# Antibody swaps against a putative Erwinia T6SS immunity lipoprotein

The target is a putative T6SS immunity periplasmic lipoprotein from Erwinia.

Target sequence: MKKSLFLFMVMMLLSGCGLQDYPVFRYQGEVFVPDDNLVCIKSASNDMLTFYTISSTEDDHKTDLAVGRDIKKQYPDTCIRLVLTPGVEYTMLYILNGVKYRVVFDSNGTINRSP

Starting antibody Fv, with VH and VL each numbered sequentially: VH: EVQLQESGPSLVKPSQTLSLTCSVTGDSITSGYWSWIRKFPGNKLEYMGYINYDGFTVYHPSLKSRISITRDTSKNQHYLQLSSVTTEDTATYYCANRNLVYWGEGTLVTVSA VL: DIVLTQSPATLSVTPGDSVSLSCRASQSIFFELHWYQQKSHESPRLLIKYAKYRASGIPSRFSGSGSGTDFTLSINSVETEDFGMYFCQQSVNDSYTFGGGTKLEIK

Predicted structure:
Amino acid sequence: MKKSLFLFMVMMLLSGCGLQDYPVFRYQGEVFVPDDNLVCIKSASNDMLTFYTISSTEDDHKTDLAVGRDIKKQYPDTCIRLVLTPGVEYTMLYILNGVKYRVVFDSNGTINRSP
Amino acid sequence: EVQLQESGPSLVKPSQTLSLTCSVTGDSITSGYWSWIRKFPGNKLEYMGYINYDGFTVYHPSLKSRISITRDTSKNQHYLQLSSVTTEDTATYYCANRNLVYWGEGTLVTVSA
Amino acid sequence: DIVLTQSPATLSVTPGDSVSLSCRASQSIFFELHWYQQKSHESPRLLIKYAKYRASGIPSRFSGSGSGTDFTLSINSVETEDFGMYFCQQSVNDSYTFGGGTKLEIK
């Protein structure tokens, strides 16, 4: 019981795109997808990336597919290796110069507003 | 698969407004960015501007006083209007998505008296 | 505006030759440089995105390299279907610009 509860809590903490994330991450982000295994955050060259998470509709955003916490990266060194599955919708949350961004994208790099 | 098709008149008189339609199939125009590009005689390409999913527009600075990009989400179409045209606006006009991966077939518009 | 200068303006080759096309930017565009092919009476076709990544369905004889201000499109063993216009394009800001093009023609 204690181990199952711990795993459940860890799984909930790993869901970077949880139910509450939209109000906190309210600014529209900008990404591009140079290849189906790479997603890059676009920013001004002096902007400092300190946090990101990526999740998808494959599991209702329950787990993080990629995470960067307490990092210090600047464009163009802000690409994240992740295999992107066609037909899957991805959400990235990221912090750039302390500002919290959200972006929804697919394996083609299309920024989506799908329901 | 996303498909784009331009439509509109092929001949426009100087001082009139050039009006073109881009019909989009295979995706909703409310989920991306939609662009207009033109190619002049002599193979010079010019990016004209875009409209995004929220209706926000960005225009090439040289066109900003004459260009309008609008949309009708119920028809899944976006539109180019270029006012006060001259013969120098003669070009093949393309619509495309933001990443310029999907292009329409292009439509030649001649501005002539 | 960011000016993209392509050279040479015309490149005459025999099928089977390997060639390189240059695109130089007036300021750093990092790796946000894209290459297009346009044959007569066709729409532009994306070849290389973000300096080095082939678009879907593009043969491996096409490759791209470079960053900052100096970029190269390479075609290994040119085929007869490769003749046409080649354009570079930058996306570093919302005022996208294209190079003047390189015509690849049969010698």

All structures and outcomes here come from computational prediction, and none has been measured.

## VH Arg98Lys and VL Phe30Trp

The first mutant has lysine in place of VH Arg98, which forms a salt bridge from CDR-H3 to the target's Glu30. It also has tryptophan in place of VL Phe30, a CDR-L1 residue resting against the target's Ser45, Tyr75 and Pro76.

Predicted binding is reduced, and no reliable binding arrangement emerges. Both swaps keep the chemical class but alter shape, so either could spoil the fit. The starting design remains the template, the best so far and the basis for the next mutant.

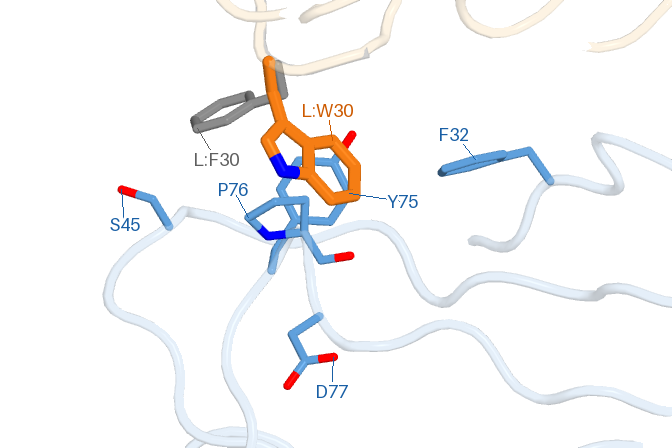
VL Phe30Trp overlaid on the template's pose near target Ser45, Tyr75 and Pro76, with the old side chain gray, the new one orange and target residues blue. In every panel, a dashed line is a polar contact in that particular model; the text goes by what most predictions agree on, which may be fewer bonds.

## VH Gly32Met and VL Tyr53Phe

Methionine goes in place of VH Gly32, which grazes the target's Ile111, and phenylalanine in place of VL Tyr53, which lies against the target's Pro34, Asp35 and Leu38.

The pair is predicted to be tolerated, but is not adopted. The methionine finds no lasting partner, and VL Phe30 loses touch with target Ser45. The phenylalanine keeps all of tyrosine's contacts, suggesting that the ring matters more than the hydroxyl.

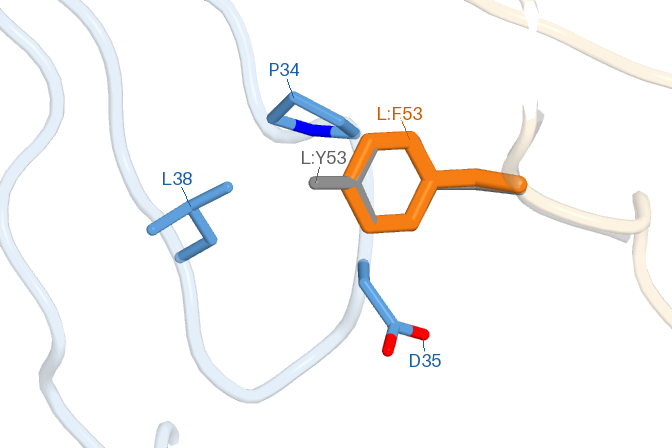
VL Tyr53Phe beside target Pro34, Asp35 and Leu38.

## VL Glu32Gln

Here glutamine stands in place of VL Glu32. This CDR-L1 glutamate nestles against the target's Lys42 and Tyr75, making a salt bridge to the first and a hydrogen bond to the second.

The mutant is a poorer predicted binder, with no dependable placement on the target. Glutamine is nearly the same size but neutral, so the lost charge pairing is the likely cause.

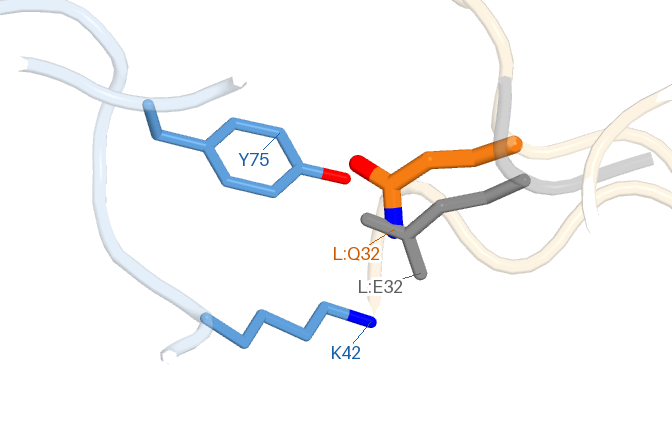
VL Glu32Gln overlaid on the template's pose, with target Lys42 and Tyr75.

## VL Tyr50Val and VL Tyr53Ile

Two CDR-L2 residues change: valine in place of VL Tyr50, which contacts the target's Phe32 and Pro34, and isoleucine in place of VL Tyr53, which covers the target's Pro34, Asp35 and Leu38.

The result is a predicted loss, and the pose becomes uncertain. Aromatic faces stack well on proline, and branched aliphatic groups may be poor substitutes, though this mutant cannot separate the two swaps.

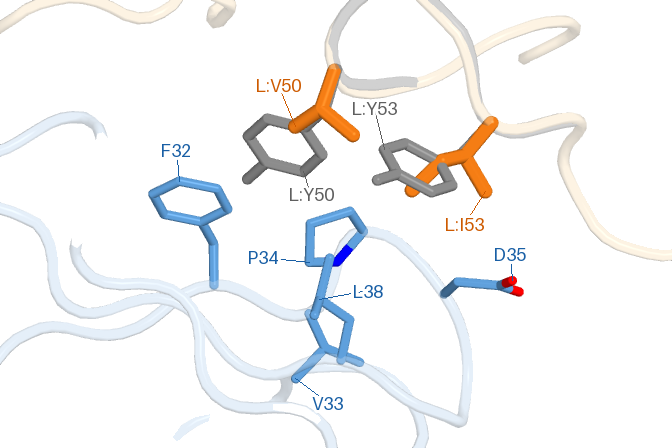
VL Tyr50Val and Tyr53Ile overlaid on the template's pose near target Phe32, Pro34, Asp35 and Leu38.

## VL Val92Glu

This mutant carries glutamate in place of VL Val92, a CDR-L3 residue whose backbone hydrogen-bonds to the target's Lys42.

The swap is predicted to be damaging and leaves no trustworthy pose. An acid near a lysine looks attractive, but the original bond uses the main chain. Perhaps glutamate disturbs the loop, or repels VL Glu32, which already pairs with that lysine.

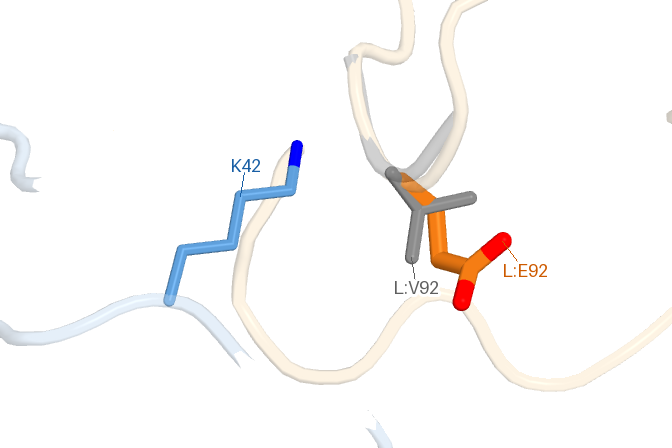
VL Val92Glu overlaid on the template's pose beside target Lys42.

## VL Phe30Gly and VL Glu32Gln

Glycine in place of VL Phe30 removes the ring that meets the target's Ser45, Tyr75 and Pro76. Glutamine in place of VL Glu32 neutralizes the partner of the target's Lys42 and Tyr75.

Predicted binding is reduced, again without a convincing complex. The glutamine alone already gives a predicted loss, so the glycine's own effect is unknown.

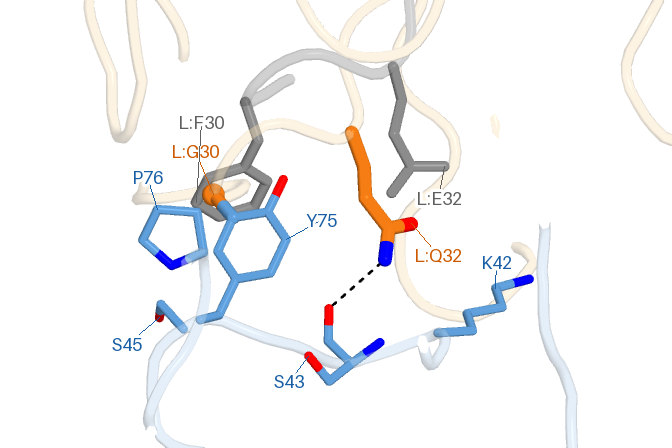
VL Phe30Gly and Glu32Gln with target Lys42, Ser45, Tyr75 and Pro76.

## VL Tyr50Ile

The only swap is isoleucine in place of VL Tyr50, the ring set against the target's Phe32 and Pro34.

This is a poorer predicted binder whose position on the target is unresolved. Together with the earlier valine mutant, it suggests that greasiness is not enough here and that the patch suits a broad, flat side chain.

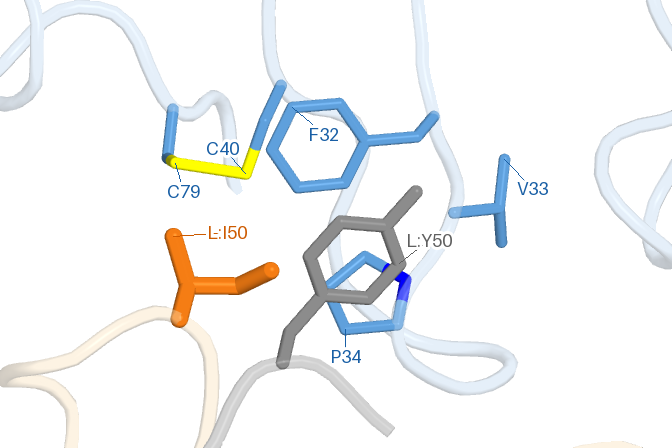
VL Tyr50Ile near target Phe32, Val33 and Pro34.

## VL Lys49Asn

Asparagine goes in place of VL Lys49, a framework residue just before CDR-L2 that leans on the target's Pro34.

A predicted loss follows, with no credible pose. Asparagine is both shorter and uncharged, and either difference could matter.

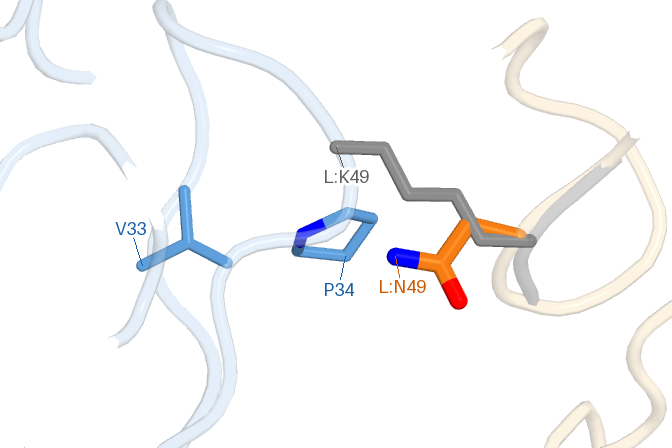
VL Lys49Asn overlaid on the template's pose near target Val33 and Pro34.

## VH Tyr53Glu and VL Phe31Tyr

Glutamate is put in place of VH Tyr53, which hydrogen-bonds from CDR-H2 to the target's Gln28 and lies along its Arg113. Tyrosine is put in place of VL Phe31, which sits among the target's Phe32, Tyr75 and Pro76.

The combination is predicted to be damaging, and its binding mode is unclear. Losing the VH ring could be responsible, as could pushing a hydroxyl into a largely nonpolar cluster.

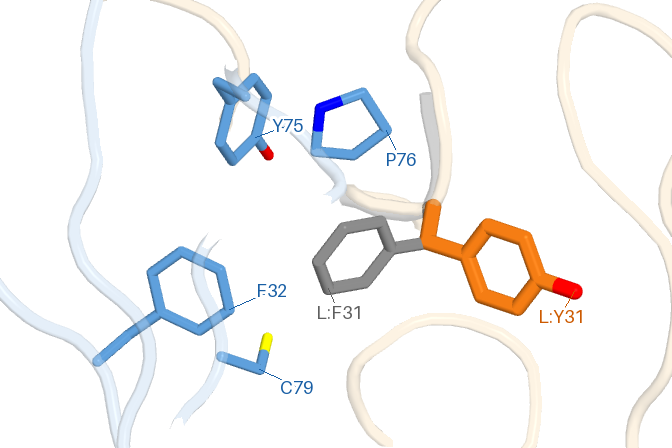
VL Phe31Tyr overlaid on the template's pose among target Phe32, Tyr75 and Pro76.

## VL Lys49Met

This time methionine stands in place of VL Lys49, the framework contact with the target's Pro34.

Predicted binding is reduced, and the antibody has no well-defined placement. Methionine preserves much of lysine's reach, so length alone seems insufficient. Both replacements remove the positive charge, although the contact with proline does not explain why charge would matter.

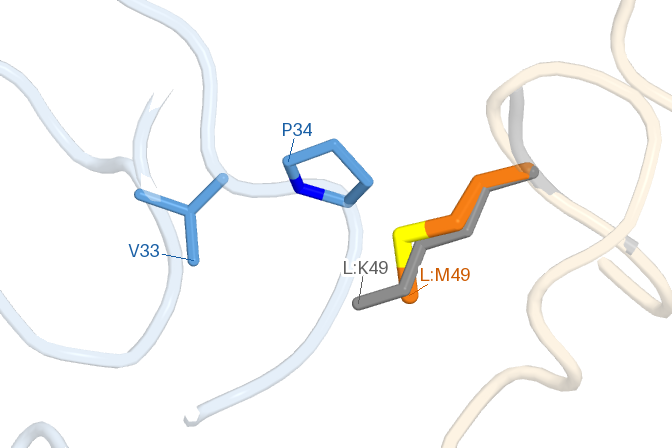
VL Lys49Met overlaid on the template's pose near target Val33 and Pro34.

## VH Ser31Arg

Arginine goes in place of VH Ser31, a CDR-H1 residue that only brushes the target's Thr110 and Asn112.

The predicted gain is large, and this mutant becomes the template. Arginine settles against target Asn112, probably because its length spans a gap that serine cannot. Its positive charge may also suit the target's nearby Asp106.

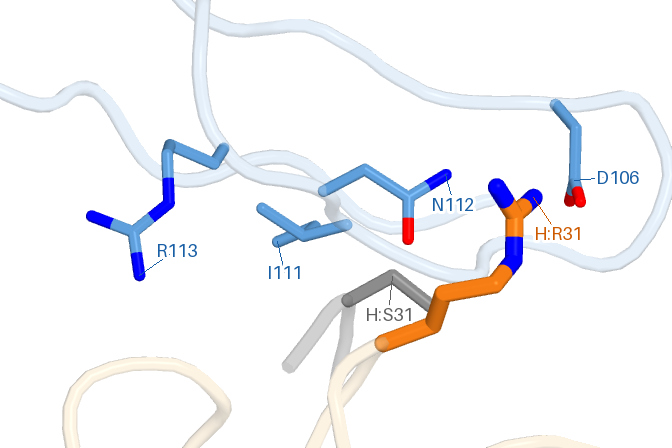
VH Ser31Arg with target Asp106, Ile111, Asn112 and Arg113.

## VL Tyr53Phe

Phenylalanine in place of VL Tyr53 now appears alone. In this template the tyrosine touches the target's Pro34 and Asp35.

Predicted binding is unchanged, so the template stays. The phenylalanine holds both contacts and also reaches target Leu38. The hydroxyl appears dispensable, and an extra contact need not bring a gain.

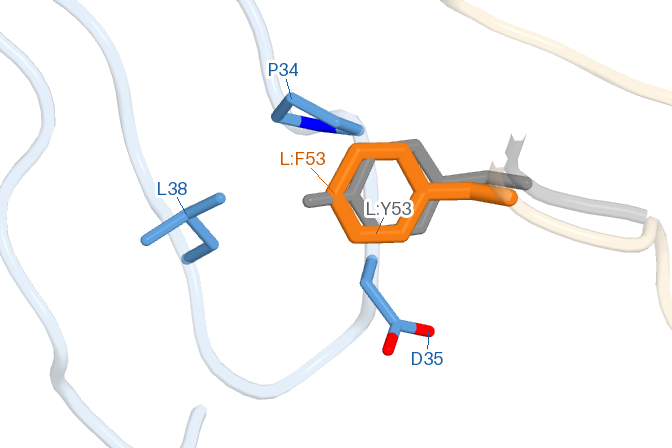
VL Tyr53Phe against target Pro34, Asp35 and Leu38.

## VH Phe56Tyr and VH Arg98Gln

This mutant has tyrosine in place of VH Phe56, which has no stable target contact, and glutamine in place of VH Arg98, the salt-bridge partner of the target's Glu30.

The swaps are predicted to be tolerated, and neither is kept. The tyrosine still has no regular partner, while the glutamine hydrogen-bonds to the backbone of target Gly109 and Ile111. These bonds may offset the lost salt bridge, which seems replaceable in this template.

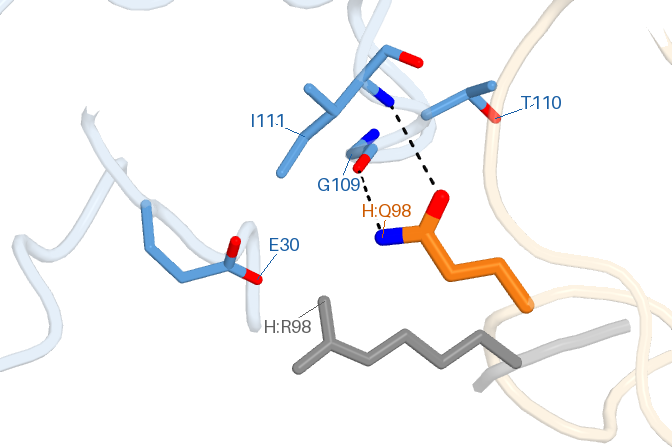
VH Arg98Gln with target Glu30, Gly109, Thr110 and Ile111.

## VH Val58Phe and VL Tyr96Arg

Phenylalanine goes in place of VH Val58 in CDR-H2, and arginine in place of VL Tyr96 in CDR-L3. Neither original residue consistently touches the target.

The mutant is a better predicted binder and becomes the template, although neither new side chain engages the target either. Elsewhere, VH Arg31 gains contact with target Thr110, VH Tyr33 hydrogen-bonds to target Glu30, and VH Tyr53 picks up packing on target Gln28 while leaving Asn112. VL Phe30 and VL Phe31 lose target Ser45 and Tyr75, respectively. An indirect shift in how the loops sit is plausible, but neither swap can be credited alone.

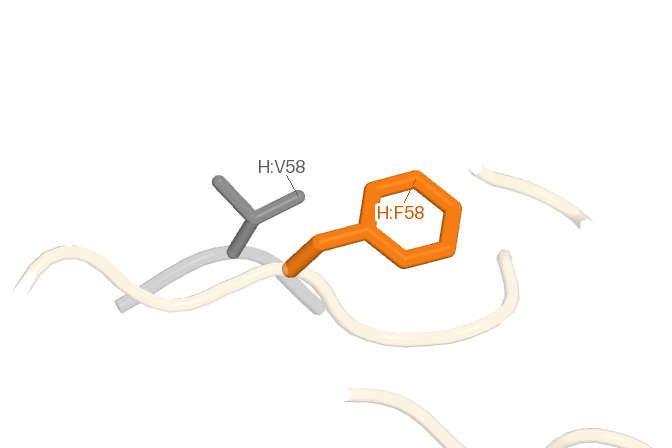
VH Val58Phe, with no target residue near enough to draw.

## VH Arg31Lys and VH Tyr53Glu

Lysine stands in place of VH Arg31, which now forms a salt bridge with the target's Asp106, contacts its Thr110 and Asn112, and hydrogen-bonds to the latter. Glutamate stands in place of VH Tyr53, which spans the target's Gln28, Ile111 and Arg113.

The pair is predicted to be damaging and is dropped. Lysine merely skims target Thr110. Glutamate contacts and forms a salt bridge with target Arg113, but VH Asp54 loses its own bridge to that residue, and VH Tyr33 loses its bond to target Glu30. The new ion pair thus seems only to displace an old one, while the wider contacts of arginine and tyrosine disappear.

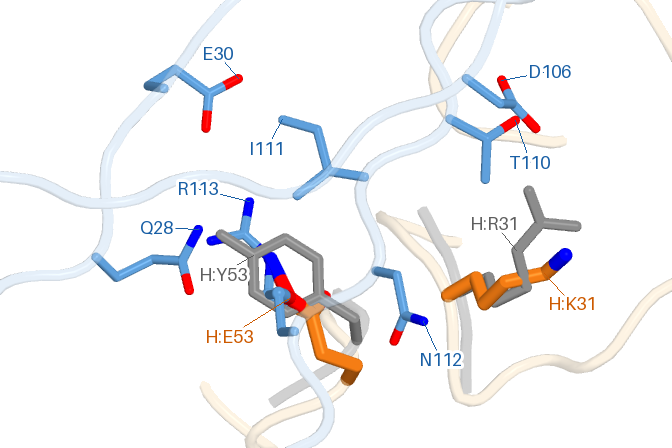
VH Arg31Lys and Tyr53Glu with target Gln28, Asp106, Thr110, Ile111, Asn112 and Arg113.

## VL Ile29Val and VL Tyr53Phe

Valine in place of VL Ile29, which has no persistent target contact, accompanies phenylalanine in place of VL Tyr53, which meets the target's Pro34 and Asp35.

Predicted binding is unchanged, and the template is retained. The valine makes no steady contact, the ring keeps its partners, and VL Glu32 gains packing against target Tyr75. Both swaps are probably too conservative to alter the fit much.

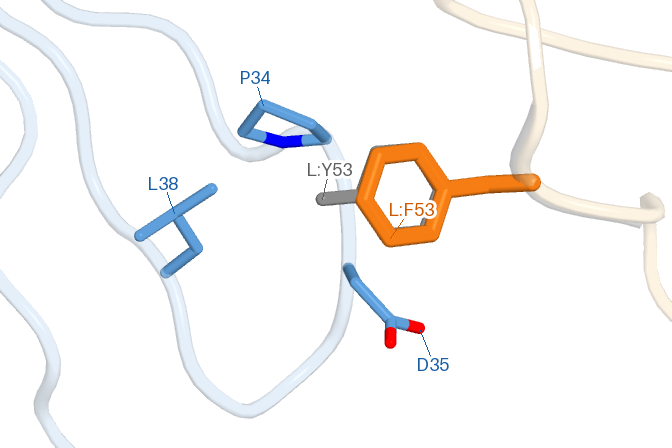
VL Tyr53Phe near target Pro34, Asp35 and Leu38.

## VH Val101Pro and VL Tyr53Phe

Proline goes in place of VH Val101, a CDR-H3 residue without a regular target partner. Phenylalanine again goes in place of VL Tyr53, over the target's Pro34 and Asp35.

Predicted binding is improved, and both swaps are kept. The proline has no steady target contact and the ring's contacts persist, while VL Phe31 and VL Glu32 both gain packing on target Tyr75. Since the phenylalanine made little difference before, proline may be helping by restraining CDR-H3, but it is never tested alone.

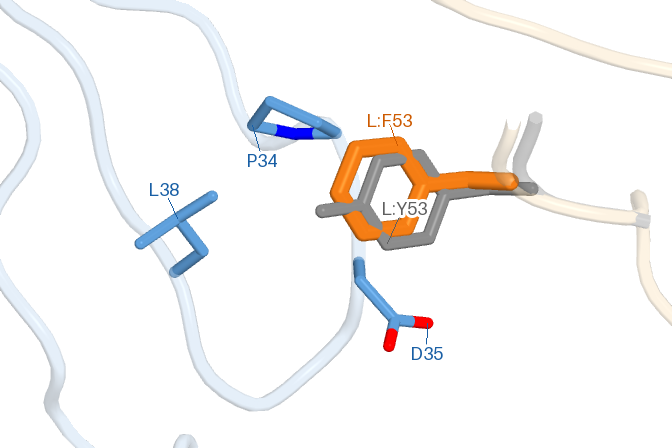
VL Tyr53Phe shown with target Pro34, Asp35 and Leu38.

## The best design and what the target favors

This last mutant is the best overall, a far better predicted binder than the start, with a confidently modelled interface. It carries VH Arg31, Phe58 and Pro101, and VL Phe53 and Arg96.

Final sequence: VH: EVQLQESGPSLVKPSQTLSLTCSVTGDSITRGYWSWIRKFPGNKLEYMGYINYDGFTFYHPSLKSRISITRDTSKNQHYLQLSSVTTEDTATYYCANRNLPYWGEGTLVTVSA VL: DIVLTQSPATLSVTPGDSVSLSCRASQSIFFELHWYQQKSHESPRLLIKYAKFRASGIPSRFSGSGSGTDFTLSINSVETEDFGMYFCQQSVNDSRTFGGGTKLEIK

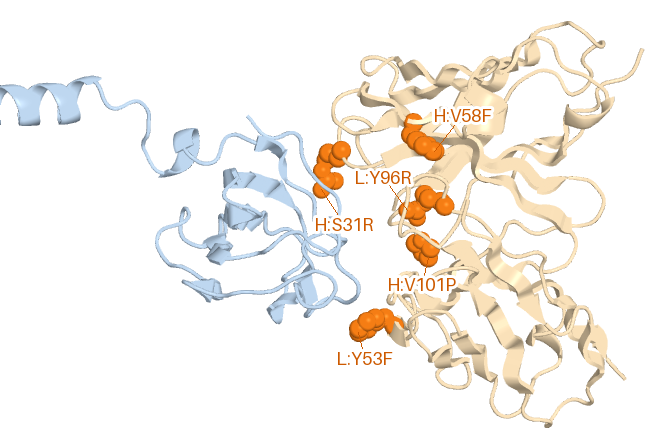
The final complex, with the target pale blue, the antibody pale orange and side chains that differ from the start as orange spheres.

On the VL side, the predictions favor aromatic rings around the target's Phe32, Pro34, Tyr75 and Pro76. These come from phenylalanines at VL 30 and 31, tyrosine at VL 50, and either ring at VL 53. The target's Lys42 is best served by a negative charge at VL 32, alongside backbone hydrogen bonds from VL Ser91 and Val92.

On the VH side, they favor arginine at 31, reaching the target's Asp106, Thr110 and Asn112, the clearest gain from a single swap. VH Tyr53 covers the target's Gln28, Ile111 and Arg113, VH Asp54 pairs with that arginine, and VH Tyr33 bonds to target Glu30. The backbones of target Ile111 and Asn108 hydrogen-bond to VH Gly32 and VH Asn99, respectively. Swaps outside the contact surface can also accompany predicted gains.

The predictions argue against neutralizing VL Glu32, putting a branched aliphatic residue at VL 50, or adding an acid at VL 92. They also favor keeping VL Lys49, even though it is not among the final contacts. Glutamate at VH 53 is suspect too, appearing only in double mutants that are poorer predicted binders.